Researcher: The target is TnpV protein, from bacteria, with this sequence: MKEKIIENGIEYVKRGDYYYPNVEVPKKRYPIGVYGRLHKEFIKEYRKGFYTSLILQGKLDEYIYEIDREAYNMLNDLISKYAEQEGVTEKLKAENQMLWVQRMNNIRSRVTDIVNSDFIFV
The binder is a nanobody, numbered straight along the chain, and it starts as: QVQLVESGGGLVQAGGSLRLSCAVSGRTYIVPLVGWFRQAPGKEREFVAGIRIYLGTTYVADSAKGRFTISRDNAKNSVYLQMDSLKPEDTALYYCAAAKNPDGFNPSDPDDYDYWGQGTQVTVSS

Predicted complex (target, then binder):
């Protein structure tokens, strides 16, 4: 059966065995990036009870949005702190842009590993 | 791996204000939730307020609503409790606490917090 159909100018989406009006729910912004998507798949696979409870409460999308936002804010905070601690500054960028890029990439890689291991895949 | 140090307690008259500070050090990124608890003599530890460090969401106990405000300064790894309109019943030892994982925990349950500070005394005289 089609995932979506249009009947009398109204779009319907299939959810299980039934079609529902695809009306936009009142706009709560739930744009999520890679961290939200990764965490959602993680809890769906490895935390099935928790995942199911969020669905039953109608709170999954909000929870995933919050995790995605927290992860990005944590990432940016840690990158800033590691850059300051390790002397990866605007002065270094002006004096040796290639070295600055190399060191910043190293910081981003390490911080990404931290956010993944300590926040997303838990 | 995480240390918490409270400060800002003291003696204040009823109706006065105090600002408590909680300095978080160590692996601060593993504790995205910080809360304040208090314990008066002969009573159990009671939740006051909590904040999700990276999201900014706050939780405030009914006894403190309208009087206490929790905030954070992530650049300083610090969380603050602004306490206004203080009453003698607010007299207690105030603890900062931090939790590793916000999913499925109760922000008001002290058993869900993994790290605790030493406490700072707040005394409100009439």
Nobody has measured binding here; the structures and the effects of each mutation alike are what a structure prediction model computes.

Researcher: The first step is Arg52Asn, in CDR2. The binder's Arg52 forms salt bridges with Glu66 and Glu70 on the target. Would the Arg52Asn variant bind the target better or worse than the starting design?

Modeller: Much worse, by prediction, so the starting design remains the current lead. With Asn52 the model no longer finds a placement it trusts, so there are no new contacts to read. The likely reason is charge: asparagine is neutral and cannot form a salt bridge with either glutamate.

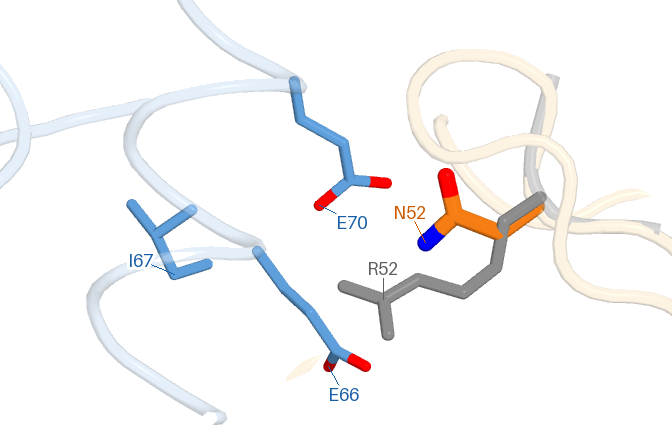
Arg52Asn on the binder near Glu66, Ile67 and Glu70 of the target, with the old side chain in gray, the new one in orange and target residues in blue, the variant being laid onto the earlier design's pose. In every panel, a dashed line is a polar contact in that particular model; the discussion ignores those that don't recur across predictions.

Researcher: Next is Leu55Gln/Pro102Phe. Leu55, in CDR2, rests against the target's Glu66 and Glu70. Pro102, in CDR3, makes only slight contact with Glu70. What happens to affinity for the target when both mutations are introduced?

Modeller: Predicted affinity falls sharply, and the current lead stays as it is. The model cannot place this variant reliably. Glutamine is more polar than leucine and phenylalanine is much bulkier than proline, so either change could plausibly be at fault. This step alone cannot divide the blame.

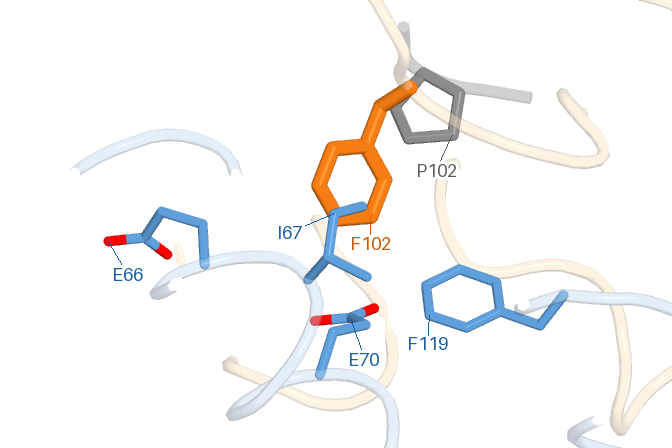
Pro102Phe in CDR3 of the binder, shown with Glu66, Ile67, Glu70 and Phe119 of the target.

Researcher: The next step is Pro32Leu/Tyr54Thr. Pro32, in CDR1, lies against the target's Phe119. Tyr54, in CDR2, contacts Glu70, Asn73, Met74 and Asp77 with its side chain, while its backbone hydrogen-bonds to Asn73. Is binding impaired by the pair?

Modeller: Yes, severely, according to the prediction, and neither mutation is kept. No dependable interface comes out of the model. Threonine is small and has no aromatic ring, so it probably cannot cover the surface that Tyr54 covers. What Leu32 contributes can't be separated out here.

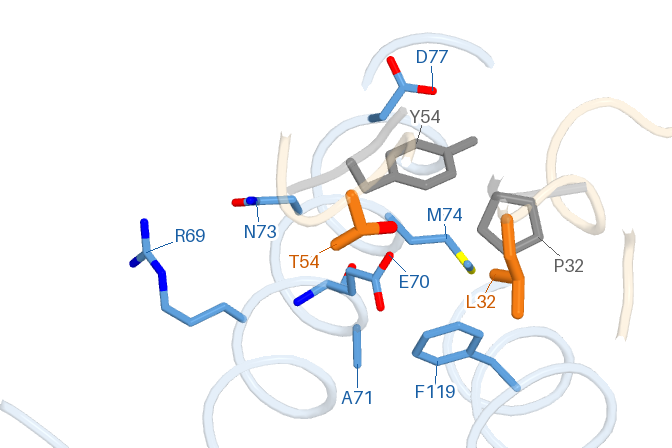
Pro32Leu and Tyr54Thr laid onto the earlier design's pose, near target residues Glu70, Asn73, Met74, Asp77 and Phe119.

Researcher: Now Thr28Met, in CDR1. Thr28 has no steady contact with the target. Would the Thr28Met variant bind better or worse than the current lead?

Modeller: Better, the model predicts, so Thr28Met is carried forward and this variant becomes the current lead. Met28 comes just within reach of the target's Lys81. Methionine is longer and more hydrophobic than threonine, which may help it reach the surface, but so slight a contact does not fully explain the gain.

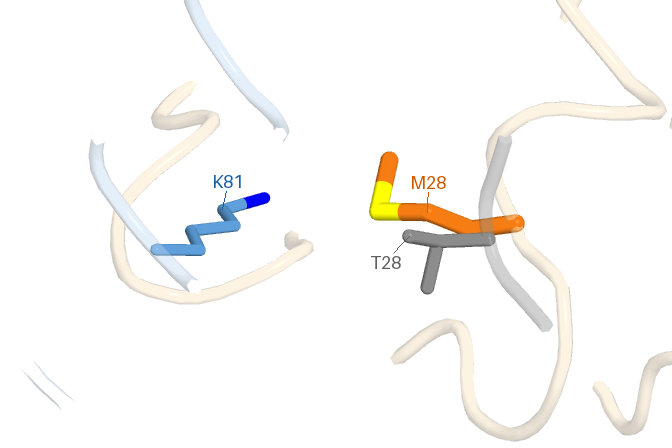
Thr28Met in CDR1 of the binder, with Lys81 of the target.

Researcher: With Met28 in place, the next step is Arg52Glu/Tyr54Arg, both in CDR2. Arg52 still pairs with the target's Glu66 and Glu70. Tyr54 lies against Asn73, Met74 and Asp77 and keeps its backbone hydrogen bond to Asn73. What happens to affinity when the two are changed together?

Modeller: It drops steeply in the prediction, and the current lead is unchanged. The model has no trustworthy pose to offer. Glu52 would put a negative charge where the target already presents two, so repulsion is a likely factor. Arg54 brings a positive charge nearby, but it evidently does not rescue the pair, and the separate effects remain unknown.

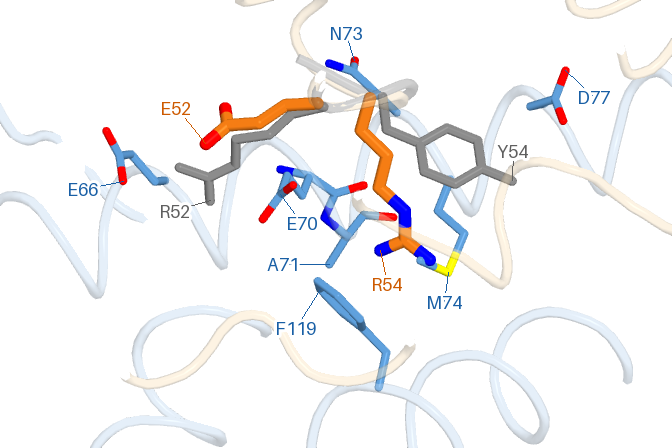
Arg52Glu and Tyr54Arg laid onto the earlier design's pose, near Glu66, Glu70, Asn73, Met74 and Asp77 of the target.

Researcher: The next step is Arg27His/Asp103Ile. Arg27, in CDR1, now only grazes the target's Asp118. Asp103, in CDR3, forms a salt bridge with the target's Arg47 and also touches Phe50 and Tyr63. Is binding impaired by this pair?

Modeller: Not at all; it is predicted to improve, and both mutations are carried into the new current lead. His27 has no steady contact with the target. Ile103 sits against Arg47 and Phe50, and the neighbouring Pro102 now reaches Ile67. A hydrophobic side chain plausibly suits Phe50 better than a charged one, even at the cost of a salt bridge. Still, the two mutations came together, so the gain belongs to the pair.

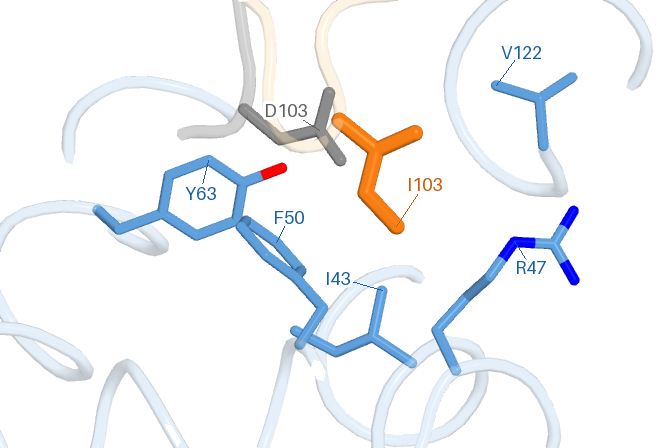
Asp103Ile in CDR3 of the binder, shown with Ile43, Arg47, Phe50, Tyr63 and Val122 of the target.

Researcher: That leads to Pro102Ile, in CDR3. Pro102 now contacts the target's Ile67 and Phe119. Would the Pro102Ile variant bind better or worse than the current lead?

Modeller: Better, as modelled, and Pro102Ile joins the current lead. Ile102 touches the same two residues, Ile67 and Phe119. Elsewhere, the binder's Ile30 loses its contact with Ile114, and Ile103 loses its contact with Arg47. The contact list therefore doesn't account for the improvement. One possibility is that isoleucine, being larger than proline, fills the same hydrophobic spot more fully.

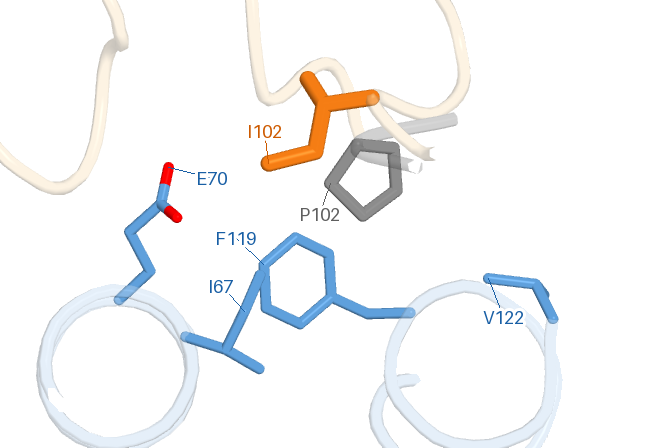
Pro102Ile in CDR3 of the binder, near Ile67, Glu70, Phe119 and Val122 of the target.

Researcher: Back in CDR2, the next step is Arg52Gly. Arg52 keeps its salt bridges with the target's Glu66 and Glu70. What happens to affinity when it becomes glycine?

Modeller: The prediction is a large loss of affinity, so Arg52 stays in the current lead. The modelled complex can't be trusted with Gly52. Glycine has no side chain to carry a charge, which probably leaves both glutamates without a partner.

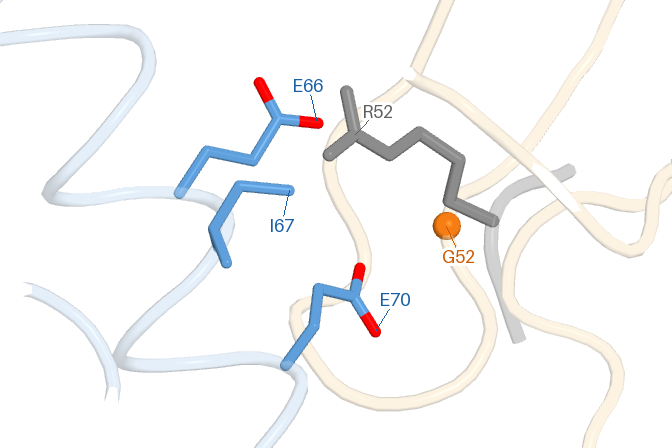
Arg52Gly in CDR2 of the binder, with Glu66, Ile67 and Glu70 of the target.

Researcher: The next step is Ile30Tyr/Pro32Phe, both in CDR1. Ile30 lies against the target's Met74, Asp118 and Phe119, and Pro32 against Phe119. Is binding impaired by these two aromatic replacements?

Modeller: Yes, heavily, by the model's estimate, and the current lead stands. Here the contacts can be read. Tyr30 keeps only Asp118, while Phe32 holds Phe119 and adds Met74. The likely trouble is bulk, with two larger rings crowding one small area. Which of them does more harm isn't resolved.

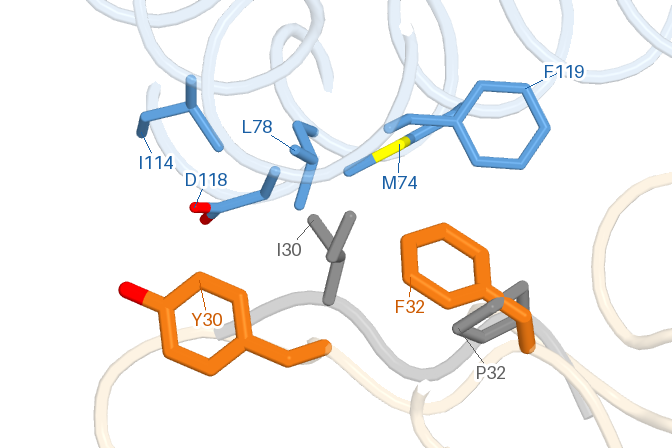
Ile30Tyr and Pro32Phe in CDR1 of the binder, near Met74, Leu78, Ile114, Asp118 and Phe119 of the target.

Researcher: Now Arg52Gln. The old residue is again the arginine paired with the target's Glu66 and Glu70, but glutamine is longer than asparagine. Would the Arg52Gln variant bind better or worse than the current lead?

Modeller: Far worse, the prediction says, and Arg52 is retained. The model again fails to settle on an interface. Glutamine is polar and fairly long but uncharged, which suggests that the positive charge matters here, beyond length or polarity.

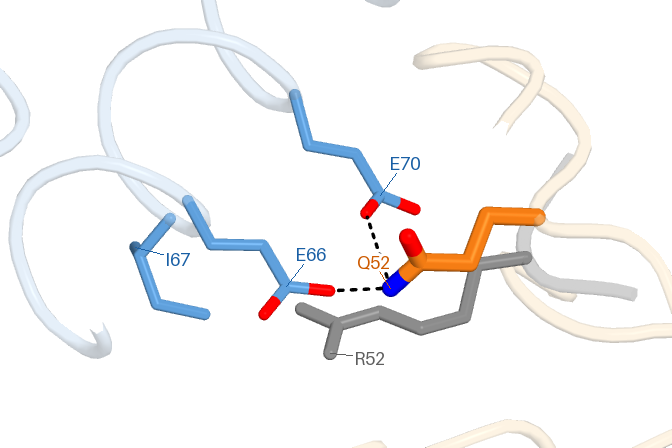
Arg52Gln in CDR2 of the binder, with Glu66, Ile67 and Glu70 of the target.

Researcher: The next step is Pro32Arg/Tyr54Ala. Pro32 touches the target's Phe119. Tyr54 covers Glu70, Asn73, Met74 and Asp77, with its backbone hydrogen bond to Asn73. What happens to affinity with both changed?

Modeller: Computed affinity falls a long way, and the current lead is kept. No reliable contacts emerge. Alanine removes nearly all of the tyrosine side chain, a probable loss of contact surface, and Arg32 places a charge beside a hydrophobic residue. The pair doesn't show how much each one costs.

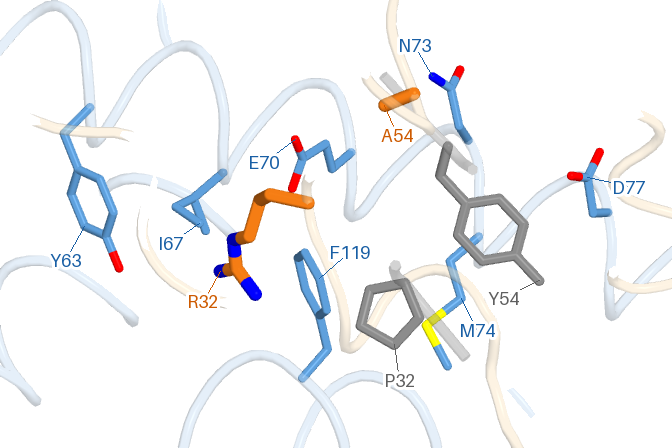
Pro32Arg and Tyr54Ala on the binder, near Glu70, Asn73, Met74, Asp77 and Phe119 of the target.

Researcher: Next is Leu55Asp, in CDR2. In the current lead, Leu55 contacts the target's Glu66, Arg69 and Glu70. Is binding impaired by Leu55Asp?

Modeller: Yes, and by a wide margin in the prediction, so Leu55 stays. The model gives no pose worth interpreting. Aspartate is negatively charged, and with Glu66 and Glu70 so close, repulsion probably outweighs any attraction to Arg69.

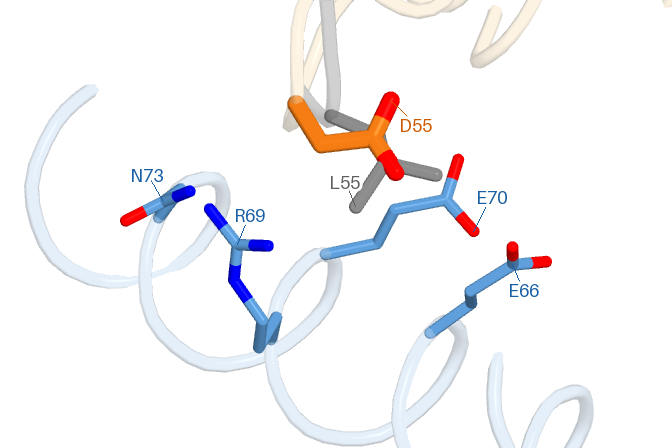
Leu55Asp laid onto the earlier design's pose, near Glu66, Arg69, Glu70 and Asn73 of the target.

Researcher: The next step is Tyr54Asn, by itself. Tyr54 has the same contacts as before: Glu70, Asn73, Met74 and Asp77, plus the backbone hydrogen bond to Asn73. Would the Tyr54Asn variant bind better or worse than the current lead?

Modeller: Much worse, in the model's view, and the current lead does not change. The interface can't be predicted with confidence. Asparagine is polar but small and lacks a ring, so it likely cannot replace the broad contact tyrosine makes. This time no second mutation shares the blame.

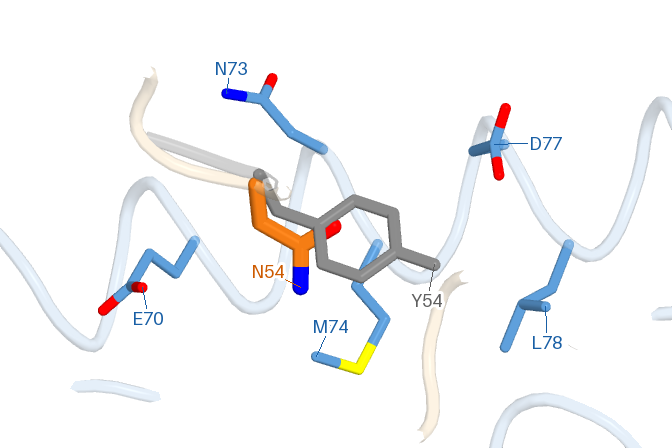
Tyr54Asn laid onto the earlier design's pose, with Glu70, Asn73, Met74, Asp77 and Leu78 of the target.

Researcher: Now a gentler change, Leu55Met. Leu55 touches the target's Glu66, Arg69 and Glu70, and methionine is also hydrophobic. What happens to affinity?

Modeller: It is predicted to fall, though less drastically than with Leu55Asp, and Leu55 is kept. Met55 holds Arg69 and Glu70 but loses Glu66. Around it, Arg52 loses its salt bridge with Glu66, Tyr54 loses Glu70, and Ile30 exchanges Phe119 for Ile114. The longer, more flexible methionine seems to fit less well beside Arg52 and Tyr54.

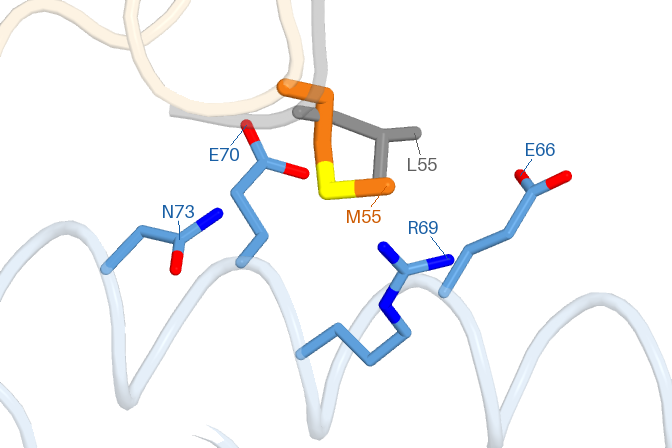
Leu55Met in CDR2 of the binder, near Glu66, Arg69, Glu70 and Asn73 of the target.

Researcher: The next step is Pro32Ile, in CDR1, with nothing else changed. Pro32 rests on the target's Phe119. Is binding impaired by Pro32Ile?

Modeller: Yes, the model expects plainly weaker binding, and Pro32 remains. Ile32 still touches Phe119, so that contact alone is not enough. Tyr29 gains Leu78 and Ile114, but Met28 loses Tyr82, and Ile30 loses both Met74 and Phe119. Isoleucine's different size and shape may disturb its CDR1 neighbours.

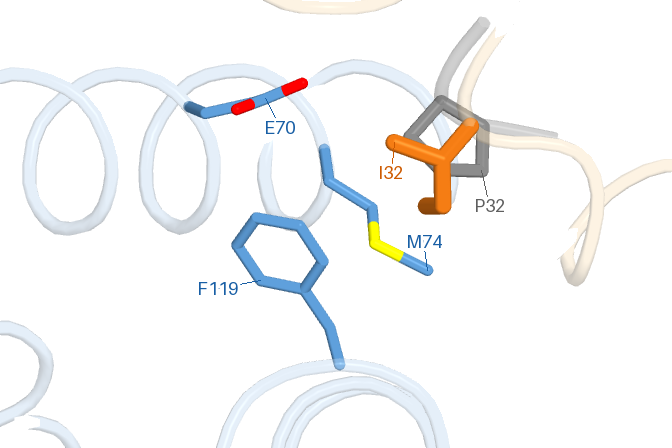
Pro32Ile in CDR1 of the binder, with Glu70, Met74 and Phe119 of the target.

Researcher: Next is Tyr29Arg, also in CDR1. Tyr29 makes only faint contact with the target's Leu78 and Tyr82. Would the Tyr29Arg variant bind better or worse than the current lead?

Modeller: Neither; the prediction puts them about level, and the current lead is left as it is. Arg29 has no steady contact with the target, while Met28 gains Lys81 and Ile30 gains Ile114. Since Tyr29 was contributing little, its replacement probably costs little.

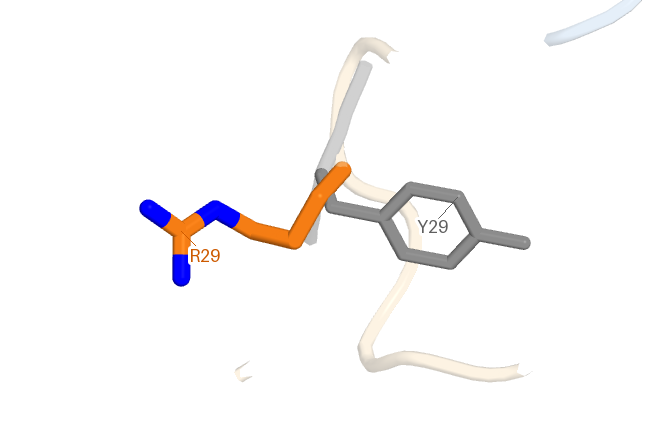
Tyr29Arg in CDR1 of the binder, where no target residue is close enough to be drawn.

Researcher: The next step is Tyr54Thr, now without a change at Pro32. Tyr54 still spans the target's Glu70, Asn73, Met74 and Asp77, with its backbone bonded to Asn73. What happens to affinity?

Modeller: Predicted affinity collapses again, and Tyr54 is retained. The model can't define the interface. Thr54 is thus damaging without any help from Leu32, most likely because it lacks tyrosine's large aromatic side chain.

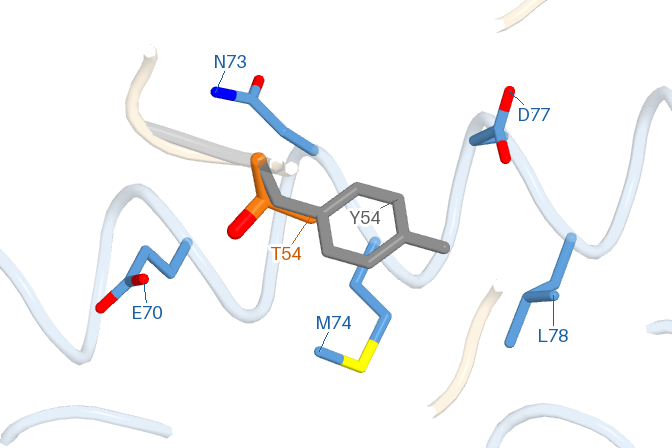
Tyr54Thr laid onto the earlier design's pose, near Glu70, Asn73, Met74, Asp77 and Leu78 of the target.

Researcher: Which design stands best overall?

Modeller: The one carrying Arg27His, Thr28Met, Pro102Ile and Asp103Ile. It is predicted to bind far better than the starting design, and its modelled interface is confident. Its sequence is: QVQLVESGGGLVQAGGSLRLSCAVSGHMYIVPLVGWFRQAPGKEREFVAGIRIYLGTTYVADSAKGRFTISRDNAKNSVYLQMDSLKPEDTALYYCAAAKNIIGFNPSDPDDYDYWGQGTQVTVSS

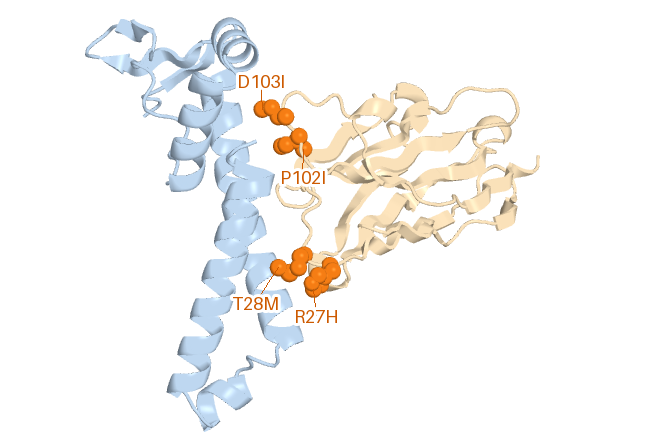
The whole complex, with the target in pale blue, the binder in pale orange and the side chains that differ from the start as orange spheres.

Researcher: So what does this target want from a binder?

Modeller: The predictions favor a CDR2 that stays as it began. Position 52 needs a positive charge facing Glu66 and Glu70: asparagine, glycine and glutamine each fail alone, and glutamate fails alongside Tyr54Arg. Lysine is untested. Position 54 wants tyrosine's large aromatic side chain across Glu70, Asn73, Met74 and Asp77. Threonine and asparagine fail alone, and alanine and arginine fail in pairs. Position 55 favors leucine; methionine is worse, aspartate much worse, and glutamine is tried only alongside Pro102Phe.

In CDR1, proline is the best choice tried at position 32, where isoleucine alone weakens the prediction and leucine, phenylalanine and arginine appear only in losing pairs. Methionine helps at 28, and position 29 tolerates arginine. Ile30 makes useful-looking contacts, but it is tested only together with Pro32Phe.

In CDR3, isoleucine at 102 suits the hydrophobic patch of Ile67 and Phe119. Isoleucine at 103, against Phe50, looks favorable too, though it arrived with Arg27His. The framework residues Asn74 and Asn77 both hydrogen-bond to Lys81, Asn74 through its backbone, and neither is tested.

What to avoid, then, is losing the positive charge at 52, shrinking the side chain at 54, adding negative charge at 55, or crowding CDR1 around Pro32.